A protein surface that mixes hydrophobic and charged side chains poses a chemical problem: a binder must shield the nonpolar groups from water without burying charges that have no partner. The target here, a permease from a Bacteroidales bacterium (possibly one domain of it), presents such a surface along its helices.

Target sequence: MNLRVIKKDIEFLIGDFVEDCLLFAMLHPDKDRTKVEELIEKASDLADGLFYRVNHPDKSSKKATKAHYKEIGHDLIKGLDDLCEGLSALAK

Starting minibinder, 64 residues: VPELTEEMRFSFYRAIRYKNPERLERAKRIFARYLYGDEDEAEALAIVDAILEAHREEFAKPPF

Predicted structure:
Amino acid sequence: MNLRVIKKDIEFLIGDFVEDCLLFAMLHPDKDRTKVEELIEKASDLADGLFYRVNHPDKSSKKATKAHYKEIGHDLIKGLDDLCEGLSALAK
Amino acid sequence: VPELTEEMRFSFYRAIRYKNPERLERAKRIFARYLYGDEDEAEALAIVDAILEAHREEFAKPPF
């Protein structure tokens, strides 16, 4: 696993969430768009933090570098799961 | 069958509602890579597929 693979994974999943937000806004034009915009901003903040960490890995050993990248991927998925819960809450 | 973890719940739901098989497979590989795949991605992907099948009815419901 290399730096390029992780960056593409971040781009794919974050972009996918933003598409969900845009779809929600299109399907629910009567709902407050400010809360959807806040979710998109949070997704951007998550992505920015993850990209920073990808570019500043723990280089103390090959094992540490590999663990660092796995942690980033784990945090990506967990952070998006939280954001998806937020989007679902707006739909209720 | 592995249980659905809190890290996977809504993220898996998003992945399976795509009608585009390429996007679904890509999302599944990402989940397999980071949540289960230390040694064998094919084995990790099989775990992801088993979770999706075990929770098929839950994942058929729209999130919004």

Each round makes one or more swaps in the template, the best design so far. All structures and binding effects are computed estimates that only experiments could confirm.

## Round 1: Glu7Asp

Glu7, in the binder's first helix, hydrogen-bonds to target His74 and rests against Lys78. Shortening it to aspartate leaves predicted binding about the same, and the template stays. Asp7 keeps only the Lys78 contact, suggesting that the hydrogen bond contributes little.

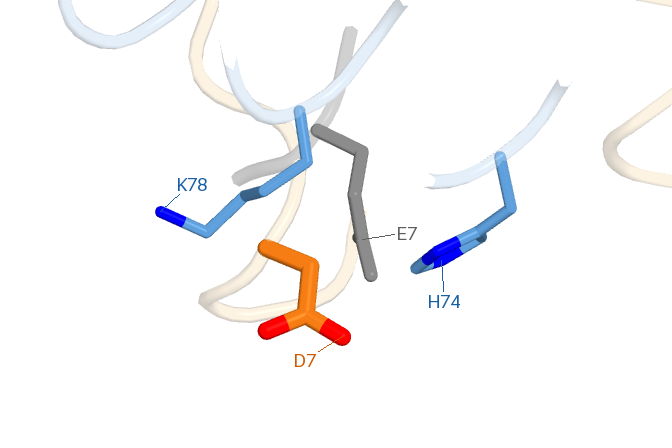
Glu7Asp beside target His74 and Lys78, with the old side chain gray, the new one orange and target residues blue. Here and below, any dashes link polar atoms that lie close in one sampled model; the description keeps to bonds found in a majority of the models.

## Round 2: Arg14Ile/Tyr34Gln

Arg14 in the first helix has no steady target partner. Tyr34 in the second lies among target Met1, Ile6, Gly73 and Ile77 and hydrogen-bonds to Asp9. The double variant is a far poorer predicted binder. It cannot be placed reliably on the target. Losing the aromatic ring is a plausible cause, although neither swap is isolated.

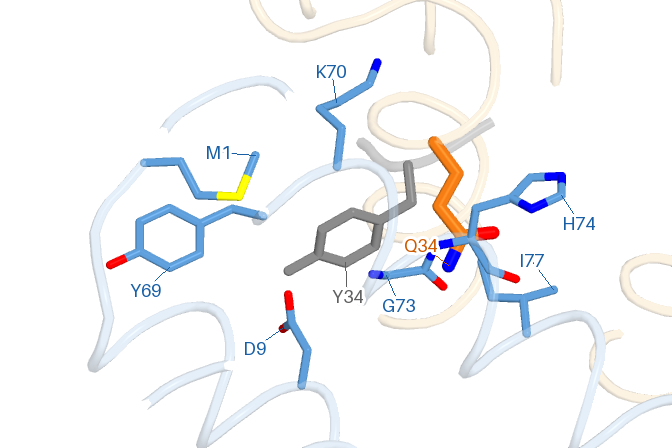
Tyr34Gln, laid onto the template's pose, near target Met1, Asp9, Gly73 and Ile77.

## Round 3: Phe10Arg

Phe10, in the first helix, makes only a backbone hydrogen bond to target Asp81. With arginine here, the modelled interaction gets much stronger, and the variant becomes the template. The binder shifts, and Arg10 forms salt bridges with target Asp16 and Asp20 while lying against Phe17 and Cys84. The gain may reflect removal of the bulky ring as much as the added charge.

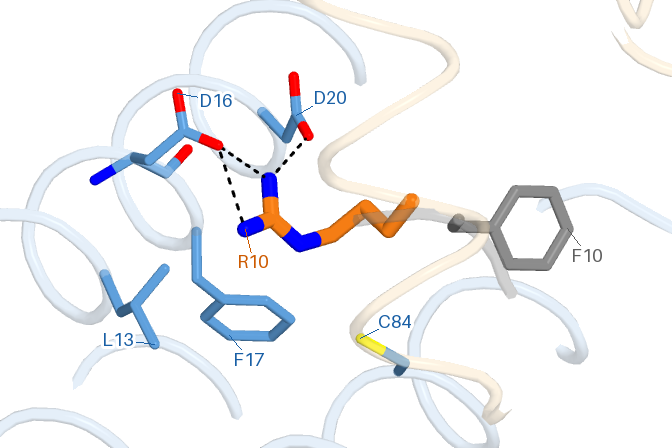
Phe10Arg, with the old binder laid onto the new pose, near target Asp16, Phe17, Asp20 and Cys84.

## Round 4: Arg33Tyr/Tyr34Arg

Binder Arg33 touches target Met1 and Val5 and pairs with Asp9, beside the patch that binder Tyr34 covers. Exchanging the two makes the modelled interaction far weaker. No reliable pose emerges. Since composition is unchanged, the placement of ring and charge appears to matter.

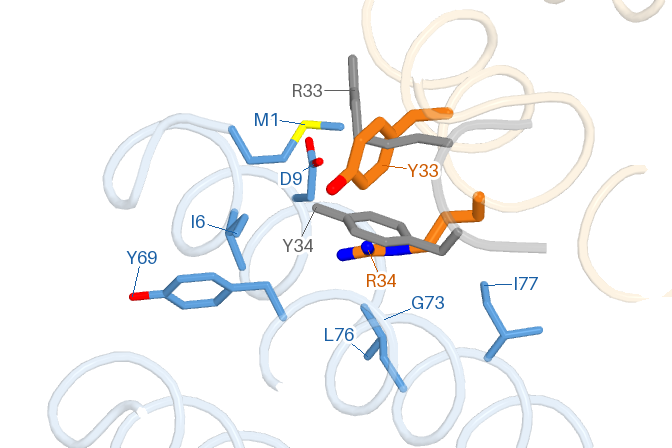
Arg33Tyr/Tyr34Arg near target Met1, Ile6, Asp9 and Ile77.

## Round 5: Glu6Pro/Glu7Lys

Both binder glutamates make backbone hydrogen bonds to target Asp81, and Glu7 also touches Ile77, Leu80 and Cys84. The variant is a better predicted binder, and both swaps carry forward. Pro6 rests on target Asp81 and Glu85, while Lys7 forms a salt bridge with Asp16, which also gains a hydrogen bond from binder Ser11. Removing negative charges near an acidic surface probably helps, though the credit cannot be divided.

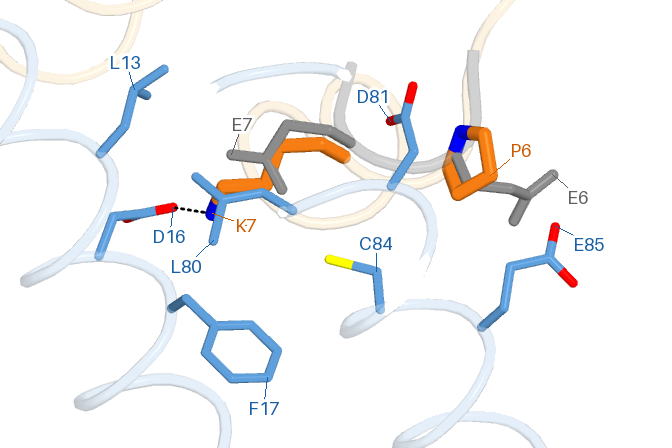
Glu6Pro/Glu7Lys near target Asp16, Leu80, Asp81 and Glu85.

## Round 6: Leu35Phe

Leu35, in the second helix, sits against target Ile77. Phenylalanine gives a much poorer predicted binder. The ring keeps that contact and reaches target His74 as well, so its shape may fit badly despite touching more.

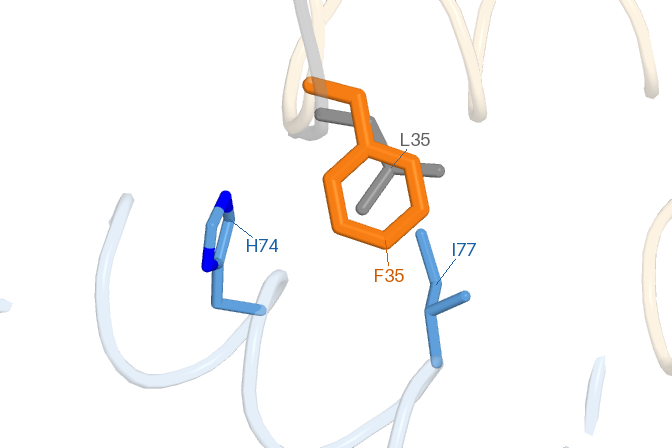
Leu35Phe beside target His74 and Ile77.

## Round 7: Thr5Met

Thr5, in a binder loop, only grazes target Asp81. Predicted binding hardly changes with methionine, and the template is kept. Met5 is equally peripheral, which probably explains the indifference.

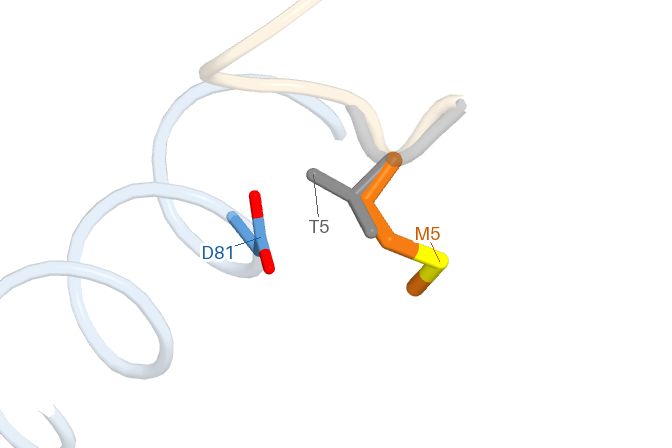
Thr5Met beside target Asp81.

## Round 8: Tyr18Glu/Leu35Val

Tyr18 in the first helix touches target Leu23, and binder Leu35 meets Ile77. After both swaps, the modelled interaction gets far weaker. Val35 still reaches Ile77, but Glu18 has no steady partner. Either reduced hydrophobic coverage or the added negative charge could be responsible.

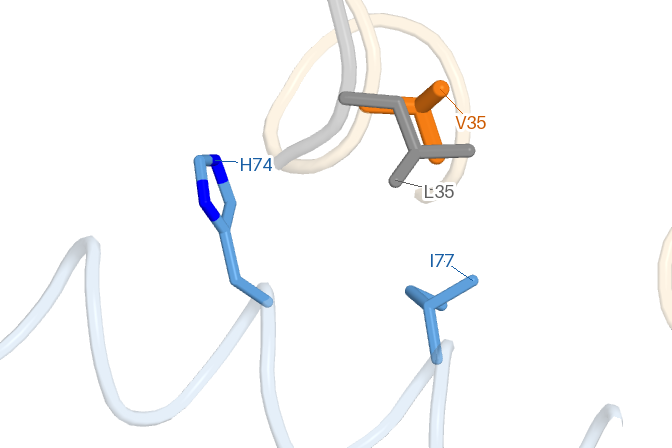
Leu35Val beside target His74 and Ile77.

## Round 9: Arg10Ala/Arg26Ile

Binder Arg10 now pairs with target Asp20, hydrogen-bonds to Ser88 and touches Cys84 and Leu87. Arg26, in the second helix, engages target Lys8, Asp9 and Phe12. Replacing both leaves predicted binding roughly level, and the template stands. Ala10 only brushes the target and Ile26 retains Phe12, while binder Arg14 takes up a salt bridge with Asp20. Neither replaced arginine seems essential, perhaps because of this compensation.

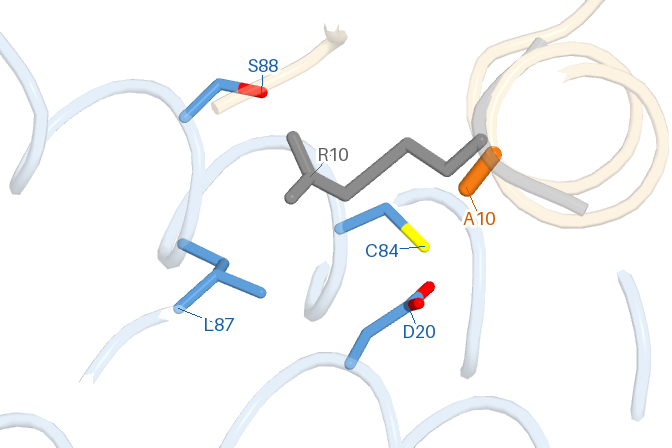
Arg10Ala near target Asp20, Cys84, Leu87 and Ser88.

## Round 10: Lys7Ser/Ile16Leu

Binder Lys7 pairs with target Asp16 and runs along Leu80, Asp81 and Cys84, whereas binder Ile16 makes no steady target contact. This variant is a far poorer predicted binder. Ser7 hydrogen-bonds to target Asp81 and the Ile77 backbone, and Leu16 stays off the interface. The lost salt bridge is one likely contributor.

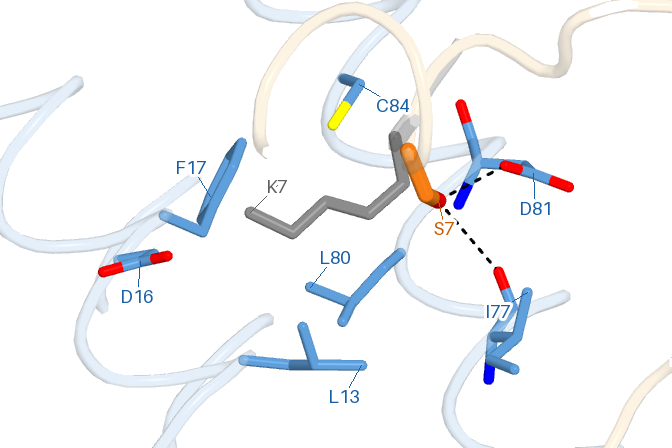
Lys7Ser in the double variant, near target Asp16, Ile77 and Asp81.

## Round 11: Lys7Ser

Here binder Lys7, the partner of target Asp16, is replaced alone. The modelled interaction gets weaker, though less sharply than in round 10. Ser7 hydrogen-bonds to target Asp81 but leaves Asp16, supporting a role for lysine's reach and charge. Ile16Leu apparently adds a cost of its own, which the contacts do not explain.

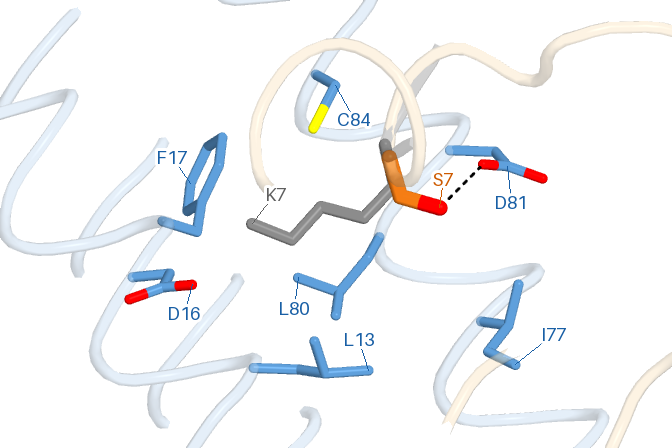
Lys7Ser near target Asp16, Leu80 and Asp81.

## Round 12: Ile30Phe

Ile30, in the second helix, nestles against target Asp9, Phe12 and Leu13. With phenylalanine, the design is a much poorer predicted binder. Phe30 leaves Phe12 and reaches target Leu76 and Ile77, while binder Tyr34 loses Ile77. The larger ring may disturb its neighbour's fit.

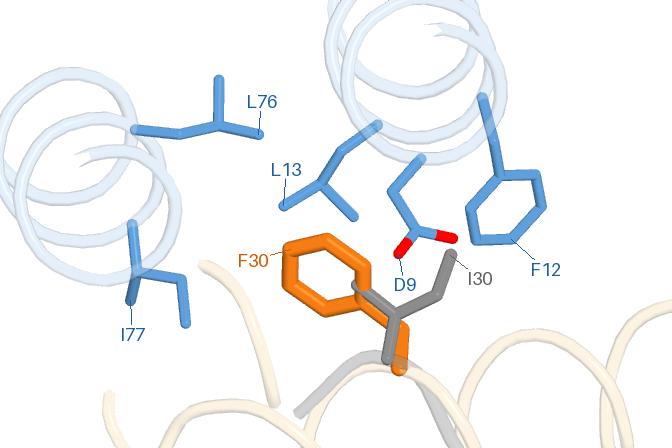
Ile30Phe among target Asp9, Phe12, Leu13, Leu76 and Ile77.

## Round 13: Gly37Pro

Gly37, in the loop after the second helix, lightly touches target Lys70. Proline makes the modelled interaction far weaker. Pro37 does lie against Lys70, so the penalty may come from the backbone, since proline forbids many conformations open to glycine.

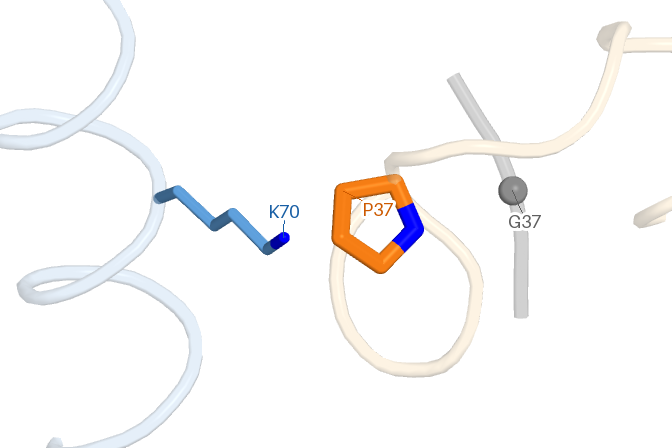
Gly37Pro beside target Lys70.

## Round 14: Ile30Ala

This swap trims the binder side chain that covers target Asp9, Phe12 and Leu13. The result is a poorer predicted binder. Ala30 reaches only Leu13, and binder Phe31 loses its contact with that residue, suggesting an underfilled patch.

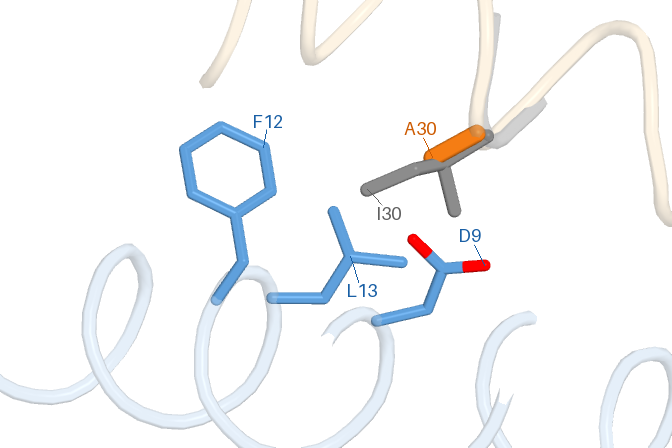
Ile30Ala near target Asp9, Phe12 and Leu13.

## Round 15: Pro6Lys/Gly37Pro

Binder Pro6 rests on target Asp81 and Glu85, and binder Gly37 skims Lys70. With both replaced, the modelled interaction gets much weaker. Lys6 and Pro37 touch the same partners, and Lys6 adds a backbone hydrogen bond to Asp81. Gly37Pro alone causes a large loss, so little can be inferred about Pro6Lys.

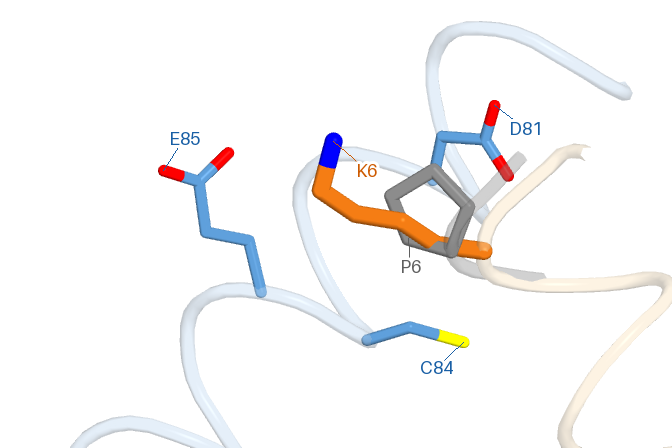
Pro6Lys near target Asp81, Cys84 and Glu85.

## Round 16: Ile30His

Histidine replaces the binder isoleucine lying on target Asp9, Phe12 and Leu13. A far poorer predicted binder results. His30 keeps these partners and hydrogen-bonds to Asp9, but binder Phe31 and Tyr34 lose target Leu13 and Ile77, respectively. The new bond probably cannot repay the disturbed packing and the burial of a polar ring.

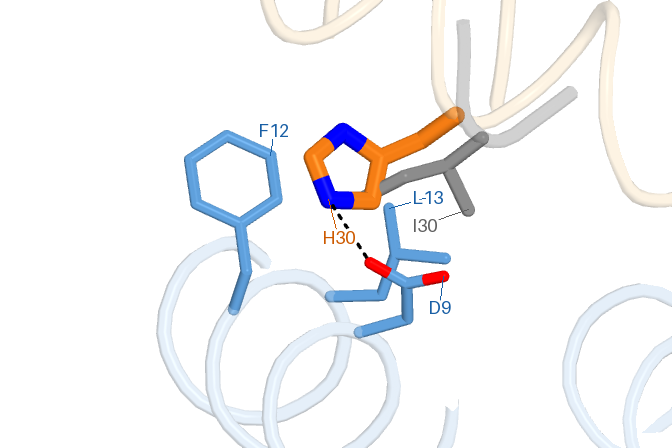
Ile30His near target Asp9, Phe12 and Leu13.

## Round 17: Ile30Tyr

Binder Ile30, against the same target patch, now becomes tyrosine. The modelled interaction gets far weaker. Tyr30 touches target Asp9 and Phe12 but loses Leu13. All three rings cost more than alanine, suggesting that this position tolerates excess bulk less well than a gap.

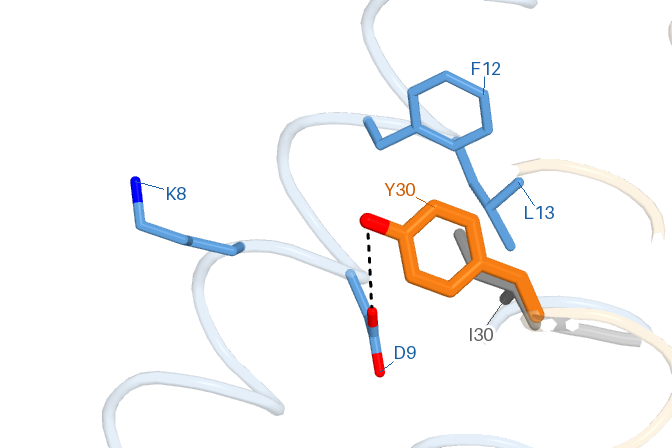
Ile30Tyr near target Lys8, Asp9, Phe12 and Leu13.

## Round 18: Arg10Ser

Binder Arg10 spans target Asp20, Cys84, Leu87 and Ser88. The serine variant is a better predicted binder and becomes the template. Ser10 hydrogen-bonds to Asp20, while binder Lys7 gains a salt bridge to that residue and settles against target Asp16 and Phe17. A small polar residue plausibly makes room for the lysine while offering a hydrogen bond that alanine's side chain cannot.

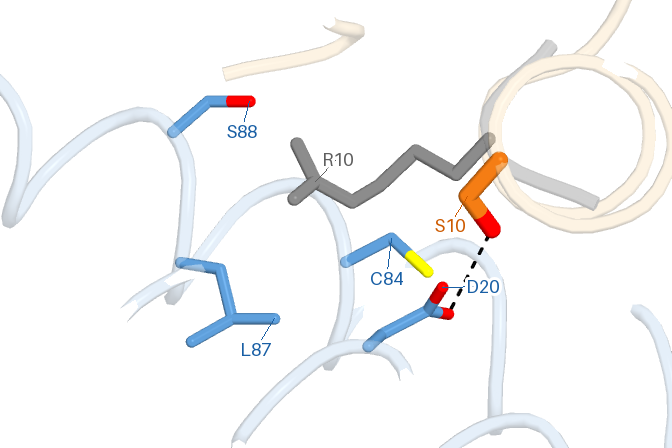
Arg10Ser near target Asp20, Cys84, Leu87 and Ser88.

## Round 19: Arg14Glu/Arg26Thr

Binder Arg14 now forms salt bridges with target Asp16, Glu19 and Asp20, and binder Arg26 leans on Phe12. The two swaps make the modelled interaction much weaker. Thr26 retains Phe12, but Glu14 sits close to target Glu19 and Asp20, and binder Lys7 loses its bridge to Asp16. Charge repulsion is a likely explanation, though neither swap is tested alone.

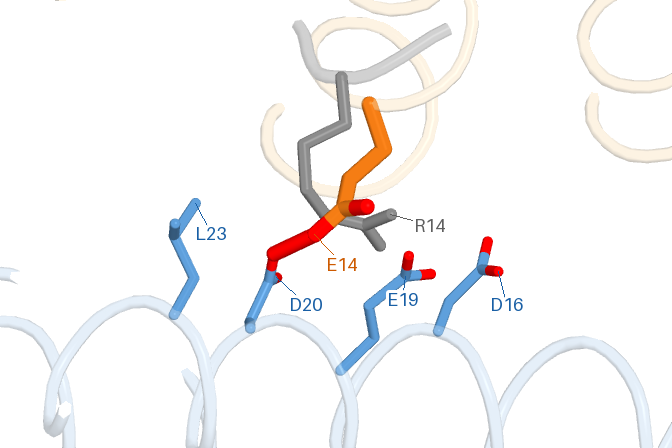
Arg14Glu near target Asp16, Glu19, Asp20 and Leu23.

## What the predictions favor

The best design in this series comes from round 18. It differs from the start by Glu6Pro/Glu7Lys/Phe10Ser and is a far better predicted binder, with a confidently modelled interface.

Final sequence: VPELTPKMRSSFYRAIRYKNPERLERAKRIFARYLYGDEDEAEALAIVDAILEAHREEFAKPPF

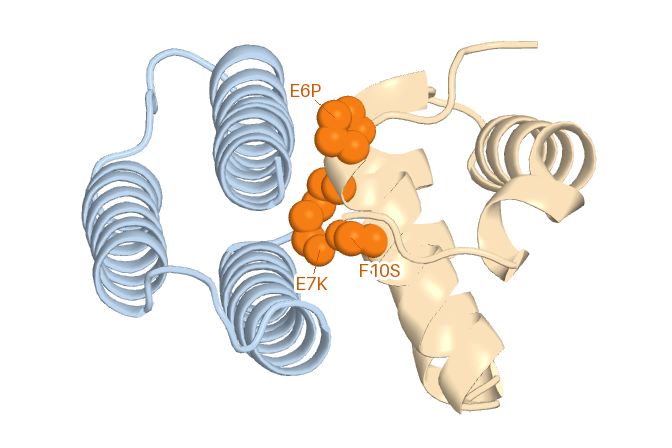
The final complex, with the target pale blue, the binder pale orange and side chains that differ from the start as orange spheres.

On the binder's first helix, the predictions favor long, positive side chains at positions 7 and 14, facing the acidic cluster of target Asp16, Glu19 and Asp20. Small hydrogen-bonding residues at 10 and 11 accompany them, and proline fits at 6. Placement seems to matter more than total charge, since serine outranks arginine at 10.

On the second helix, they favor closely fitted hydrophobic packing. Binder Ile30, Phe31, Tyr34 and Leu35 cover the surface around target Phe12, Leu13 and Ile77, while Arg33 and Tyr34 supply polar partners for target Asp9. The following loop favors glycine over proline at 37. Binder Phe64 covers target Leu23, Phe24 and Leu27, though its contribution is untested.

The modelled results argue against phenylalanine at binder positions 10 and 35, rings or alanine at 30, and proline at 37. Less directly, the paired swaps warn against giving up Tyr34 or placing acidic residues at 14 and 18.